Researcher: The target is a twin-arginine translocation pathway signal protein from Pseudomonadota.

Target sequence: MPSRRDALAGMAGLAMLGGSAAPALAAPPRPTVVVEQTLLKALPGKADALGRFLAANWLVMDQQALDQGLFTGFWLARSAPGFEAWDYAMQVGYPTALGFEDAATAAGFEAIRTAHKTVLIEGEGLAQLGRIIGSQRLDVVAVRGFAAQV

Starting nanobody, numbered sequentially along the chain: EVQLVESGGGLVQPGGSLRLSCAASGRPLRTIAYAWFRQAPGQEREFVAGILRFYGVPLYADSVRGRFTNSRDNSKNTLYLQMNSLRAEDTAVYYCAALASYNVESPNERSPNDYWGQGTLVTVSS

Computed backbone of the complex, before any changes:
Amino acid sequence: MPSRRDALAGMAGLAMLGGSAAPALAAPPRPTVVVEQTLLKALPGKADALGRFLAANWLVMDQQALDQGLFTGFWLARSAPGFEAWDYAMQVGYPTALGFEDAATAAGFEAIRTAHKTVLIEGEGLAQLGRIIGSQRLDVVAVRGFAAQV
Amino acid sequence: EVQLVESGGGLVQPGGSLRLSCAASGRPLRTIAYAWFRQAPGQEREFVAGILRFYGVPLYADSVRGRFTNSRDNSKNTLYLQMNSLRAEDTAVYYCAALASYNVESPNERSPNDYWGQGTLVTVSS
């Protein structure tokens, strides 16, 4: 039973002919073609606080950008215990080869960032919590989504 | 195309201050950071300071941390480098750059996708 299908596999439908044709399909979600990755290392003793800073600041802004269609997705991940080179990886996905250079994307995120009030973690900002280890653009070769079961 | 134009270089005494500006125009394809590099005579070009374009996070070489402050005015598409407590070893041509990547372990390793200004001379001499 194709309860989730719109229209007309049964084209018997030719029920479609009555002008109830399959409804116009929503445009498919745009695939991620560029990812920007930023790696961070916490200052000694600051790894948990750095994570809270990123969640309260970067993820909040990134969620607004995702909701506005400026990003295709984002991840924040913490390195496994025992790994020393960095503590957090932040990745943001974009639907165009321009990535952040897309004019609407750049303008939209600037507005989000300007409106955002920085949340300090026990009085500390990013400079007291960690350092940027690296940042680079990644051109996507392939992606497969993690579909939610809903 | 990207054009980067530096200004604000000059002669200053040790202990003095100077503010460099870099006006950026065009669309820098693949740029993740704007940065300042410097090159003294007979030396390789070295990273001084930068700012991640996306989150606005400042980056500094250890030799300038605490003395130099970078910032970006997005409304003017301009980068600034405030240089305080200048020393003779800060004498160099300073270049503005739009970087395709950043790695703290090898910030001087550069890509053909980077864009560079023509430089502005800073001389620190008594």

Modeller: All the structures and effects on binding discussed here are computed predictions rather than measurements.

Researcher: What does A100->G do, in the nanobody's CDR3?

Modeller: The variant ranks lower than the starting design. A100 only grazes the target's Q136 and R137, and with glycine the complex has no reliable predicted arrangement. So little contact hardly explains the result. Glycine may make the loop too flexible, but that is an inference. The starting design remains our reference.

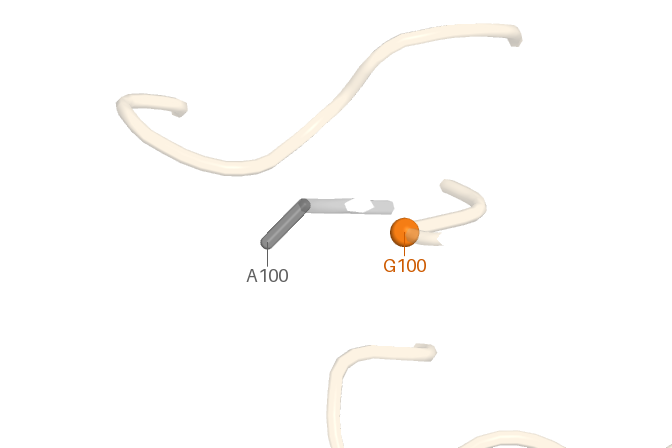
A100->G, with no target residue near enough to draw; close-ups show the old side chain in gray, the new one in orange and target residues in blue. Here and below, any dashes link polar atoms that lie close in one sampled model; the text goes by what most predictions agree on, which may be fewer bonds.

Researcher: How about T31->H + Y102->F, in CDR1 and CDR3?

Modeller: This pair is predicted to bind worse. In the reference, T31 just brushes the target's E101. Y102 lies along the target strand at I132, I133 and G134, and forms a backbone-to-backbone hydrogen bond with S135. The variant cannot be placed with confidence. Phenylalanine removes only a hydroxyl and could in principle keep that backbone bond, while histidine adds bulk at position 31. Either mutation could be responsible, and neither is kept.

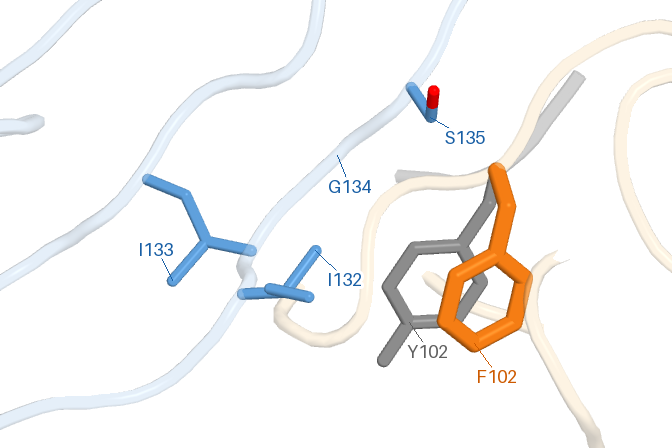
Y102->F beside target residues I132, I133, G134 and S135.

Researcher: And V57->I in CDR2?

Modeller: It makes a poorer predicted binder, so valine stays. V57 sits against a hydrophobic patch formed by the target's W58, L126 and I132. Isoleucine is chemically similar and just one carbon larger, yet no dependable binding geometry emerges. The patch may have little room to spare.

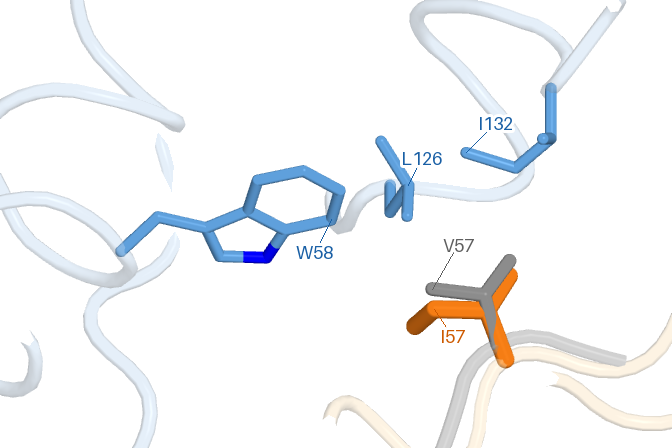
V57->I with target residues W58, L126 and I132.

Researcher: What happens with Y102->F + V104->P, both in CDR3?

Modeller: That ranks below the reference, and both mutations are dropped. Like Y102, V104 pairs with the target strand: it rests against I133 and shares a backbone hydrogen bond with it. The variant's placement is uncertain. Proline has no amide hydrogen and restricts the backbone, so it could disrupt this pairing. However, Y102->F is present in both lower-ranking pairs and has no test of its own, so proline cannot be singled out.

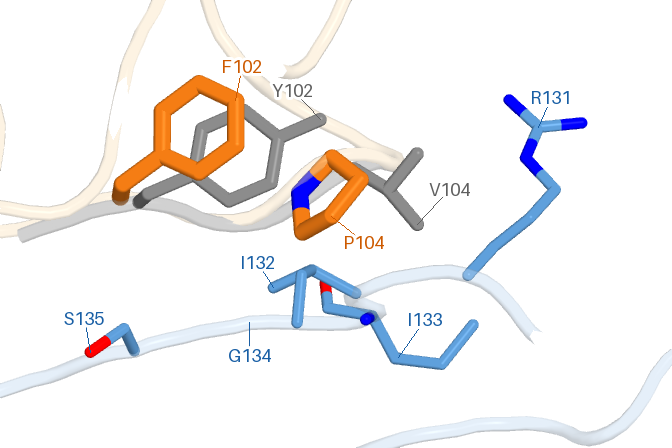
Y102->F + V104->P, with the variant laid onto the earlier design's pose beside target residues R131 to S135.

Researcher: What about I32->V in CDR1?

Modeller: It is predicted to bind better and becomes the new reference. I32 contacts the target's E36 and S135, whereas V32 contacts S135 and Q136. Valine keeps the branched, nonpolar character with one carbon fewer. It may fit more comfortably against the strand, while no longer pressing a greasy group against the acidic E36.

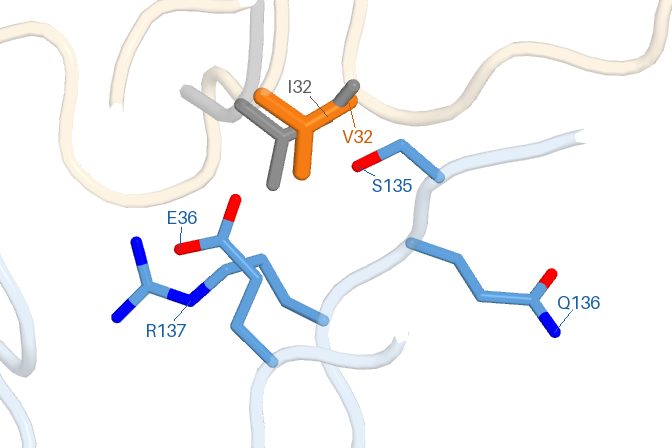
I32->V near target residues E36, S135, Q136 and R137.

Researcher: How does V104->E in CDR3 compare?

Modeller: It ranks higher, and we carry it forward with V32. E104 preserves both the backbone hydrogen bond and the packing that valine has with the target's I133, and it adds a salt bridge to the target's R131. That charge pair is the likely source of the gain. Glutamate suits the site because it can reach the arginine while leaving the strand pairing intact.

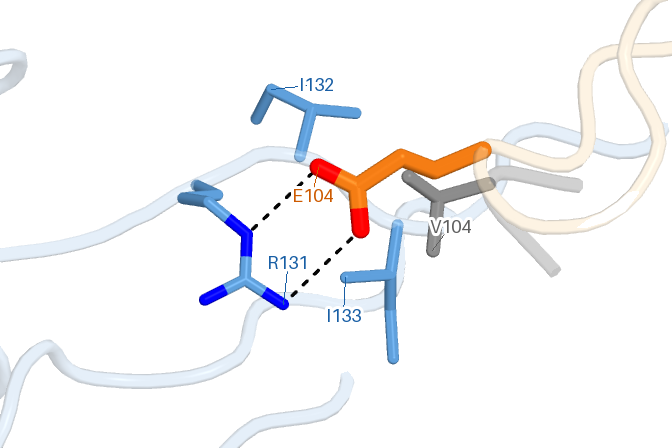
V104->E alongside target residues R131, I132 and I133.

Researcher: Back in CDR1, what does V32->Q give?

Modeller: A far poorer predicted binder, so we keep V32. Valine's contacts with the target's S135 and Q136 disappear, and glutamine makes only glancing contact with the target's E101. Other residues shift too. The binder's R27 gains a salt bridge to E101, and its R30 gives up a salt bridge with target D139 while gaining contact with A106 and A107. The binder's F54 loses touch with target F71. A long polar side chain seems to fit poorly where compact valine sits, unsettling the wider interface.

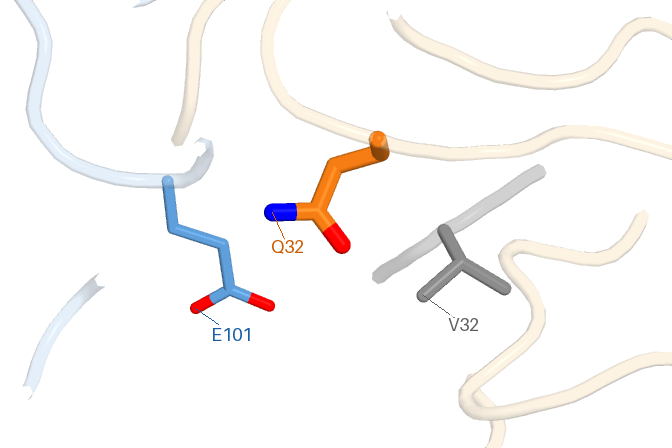
V32->Q near target E101, with the old binder laid onto the new pose.

Researcher: And R27->T, in the same loop?

Modeller: The ranking is essentially unchanged. R27 rests against the target's A103, while T27 contacts the target's E101 instead. A small neutral side chain does about as well as a long charged one, suggesting that this position contributes little. The reference keeps R27.

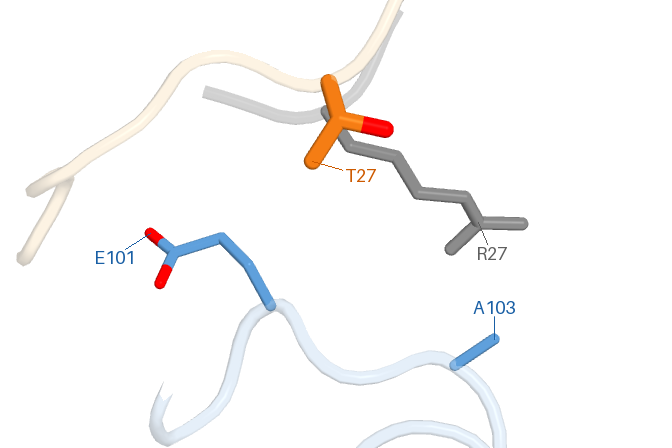
R27->T with target residues E101 and A103.

Researcher: What is the effect of G56->E in CDR2?

Modeller: It is predicted to bind about as well as the reference, and is not adopted. Glycine is only at the fringe of the target's R113. Glutamate lies against that arginine and forms a salt bridge, but also comes close to the negative charge of the target's E110. Attraction and repulsion may cancel, so a new salt bridge has to be judged together with the charges around it.

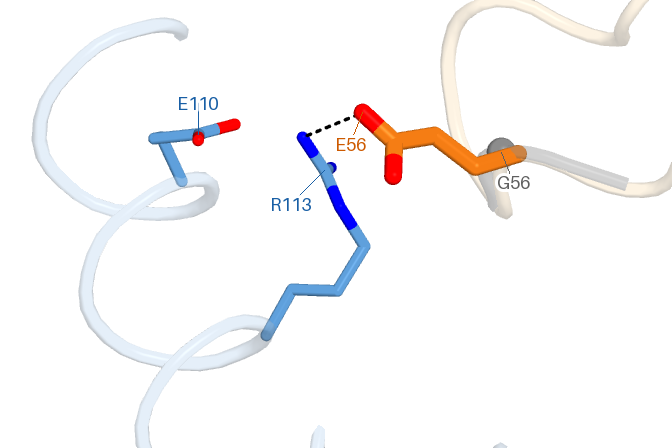
G56->E near target residues E110 and R113.

Researcher: How does F54->P + S101->N fare, in CDR2 and CDR3?

Modeller: This variant is a better predicted binder and takes over as the reference. F54 reaches the target's F71, V92, F100 and F109, and its backbone hydrogen-bonds to R113. P54 retains only the contacts with F100 and F109. The binder's S101 skims target S135 and Q136, and N101 skims just S135. The binder's Y102 also loses its packing with target I133.

These losses do not explain the improvement. Proline might hold CDR2 in a suitable shape while still offering a nonpolar ring to the two phenylalanines, but neither mutation can be credited alone.

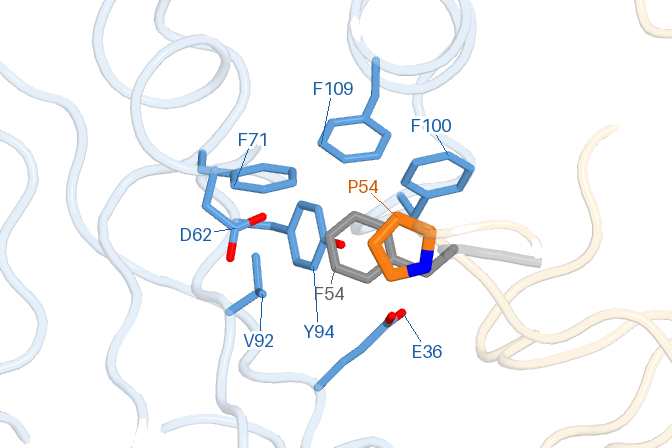
F54->P among target residues including F71, V92, F100 and F109.

Researcher: What about R30->G in CDR1?

Modeller: It ranks about level with the reference, so R30 stays. The arginine forms a salt bridge with the target's D139, but also lies against the like-charged R137. Glycine removes both the attraction and the repulsion, leaving only faint contact with R137. Meanwhile the binder's R27 and Y34 gain contact with target E101, and its L29 with target A97. These changes may roughly balance.

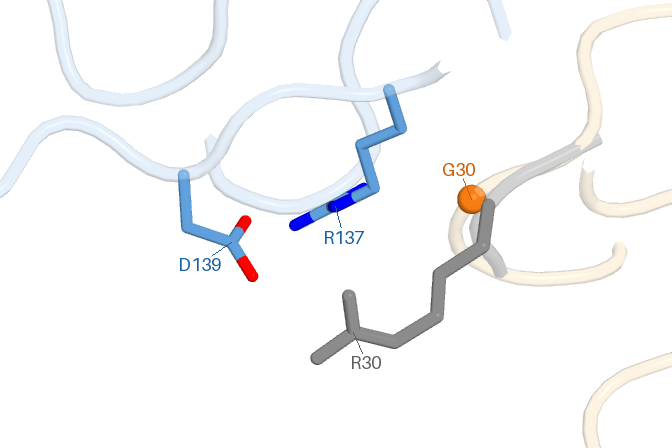
R30->G beside target residues R137 and D139.

Researcher: And R53->K in CDR2?

Modeller: Predicted binding hardly changes, and the reference keeps R53. Lysine does what arginine does, leaning against the target's F100 and forming a salt bridge with its E101. Elsewhere, the binder's R27 picks up contact with target E101, and its V32 with target R137. A long side chain with a positive tip appears to serve here, whichever of the two it is.

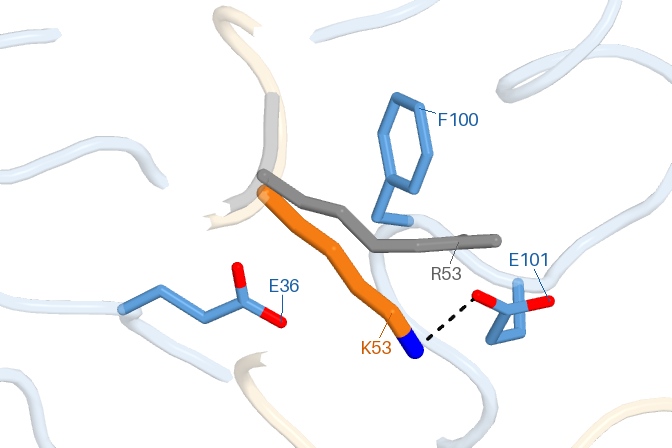
R53->K with target residues E36, F100 and E101.

Researcher: What comes of L29->I + Y55->V, in CDR1 and CDR2?

Modeller: The pair is predicted to bind far worse, and neither mutation is kept. In the reference, L29 touches the target's L98. Y55 nestles against the target's W58, D62 and F109 and hydrogen-bonds to D62. The variant has no trustworthy docked structure. Valine lacks both the aromatic ring and the hydroxyl, which makes it a plausible cause, though L29->I may contribute.

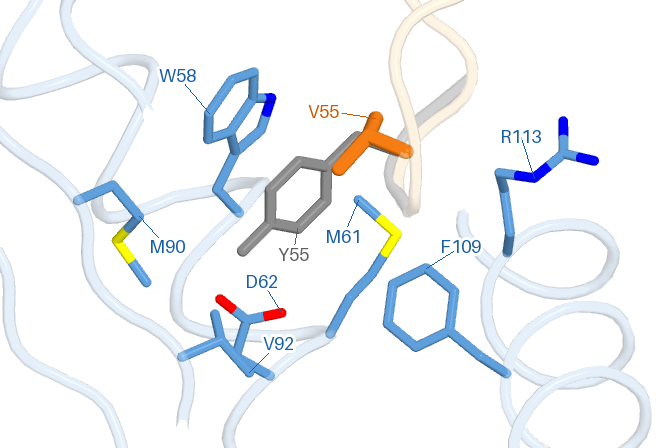
Y55->V among target residues including W58, D62 and F109.

Researcher: How about Y34->M + P107->V, in CDR1 and CDR3?

Modeller: Together they rank higher, giving a new reference. Y34 has only marginal contact with the target's E101, and M34 has no consistent contact with the target. Neither proline nor valine at binder position 107 has any either.

The contact changes are elsewhere in CDR1. R30 leaves the like-charged target R137 and meets A106 and A107 on a target helix. T31 settles against target E101, and L29 loses contact with target L98. The benefit is probably indirect, perhaps through loop positioning that relieves the arginine repulsion, and the two mutations' shares cannot be separated.

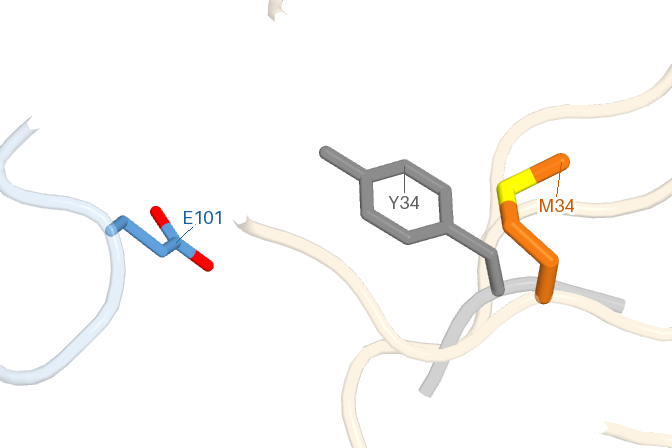
Y34->M near target E101.

Researcher: What does P54->I + Y55->V do in CDR2?

Modeller: It ranks far lower, so the reference stands. I54 keeps proline's contacts with the target's F100 and F109, and adds contact with E36 and a backbone hydrogen bond to R113. V55 still touches target W58 and gains I132, but loses tyrosine's contacts with F109 and D62, including the hydrogen bond. The binder's R53 also loses packing with target E36 and E101, and its V57 with target I132.

Both variants containing Y55->V drop sharply, which points to the tyrosine as an anchor, although each carries a second mutation.

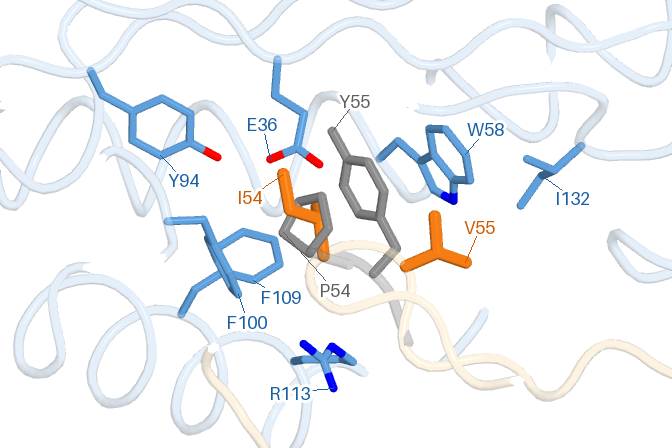
P54->I + Y55->V with target residues including W58, F100, F109, R113 and I132.

Researcher: Which design is best overall?

Modeller: The one carrying I32->V + Y34->M + F54->P + S101->N + V104->E + P107->V. It is predicted to bind far better than the starting nanobody, and its interface is modelled with confidence.

Final sequence: EVQLVESGGGLVQPGGSLRLSCAASGRPLRTVAMAWFRQAPGQEREFVAGILRPYGVPLYADSVRGRFTNSRDNSKNTLYLQMNSLRAEDTAVYYCAALANYNEESVNERSPNDYWGQGTLVTVSS

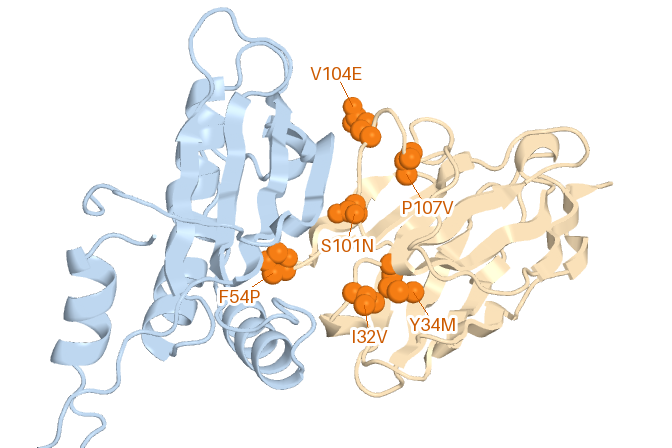
The whole final complex, with the target in pale blue, the binder in pale orange and side chains that differ from the start as orange spheres.

Researcher: So what does this target want from a binder?

Modeller: The predictions favor two main areas of contact. In CDR2, Y55 supplies an aromatic ring for the target's W58 and F109 and a hydrogen bond to D62. Around it, nonpolar P54 meets target F100 and F109, while L52 and V57 cover target I132. Position 53 suits a long positive side chain, with arginine bridging to target E36 and E101 in the final model.

In CDR3, the predictions favor backbone pairing with the target strand, Y102 with S135 and E104 with I133, plus an acidic side chain at 104 for target R131. In the final model, the binder's N101 also hydrogen-bonds to the backbone of target R137.

In CDR1, compact valine is preferred at 32, while the arginines at 27 and 30 each appear replaceable. The single mutations to avoid are glutamine at 32, isoleucine at 57 and glycine at 100. Replacing either tyrosine at 55 or 102, or putting proline at 104, looks risky, though that evidence comes only from paired mutations. An added charge seems most useful where it finds a partner without also approaching a like charge.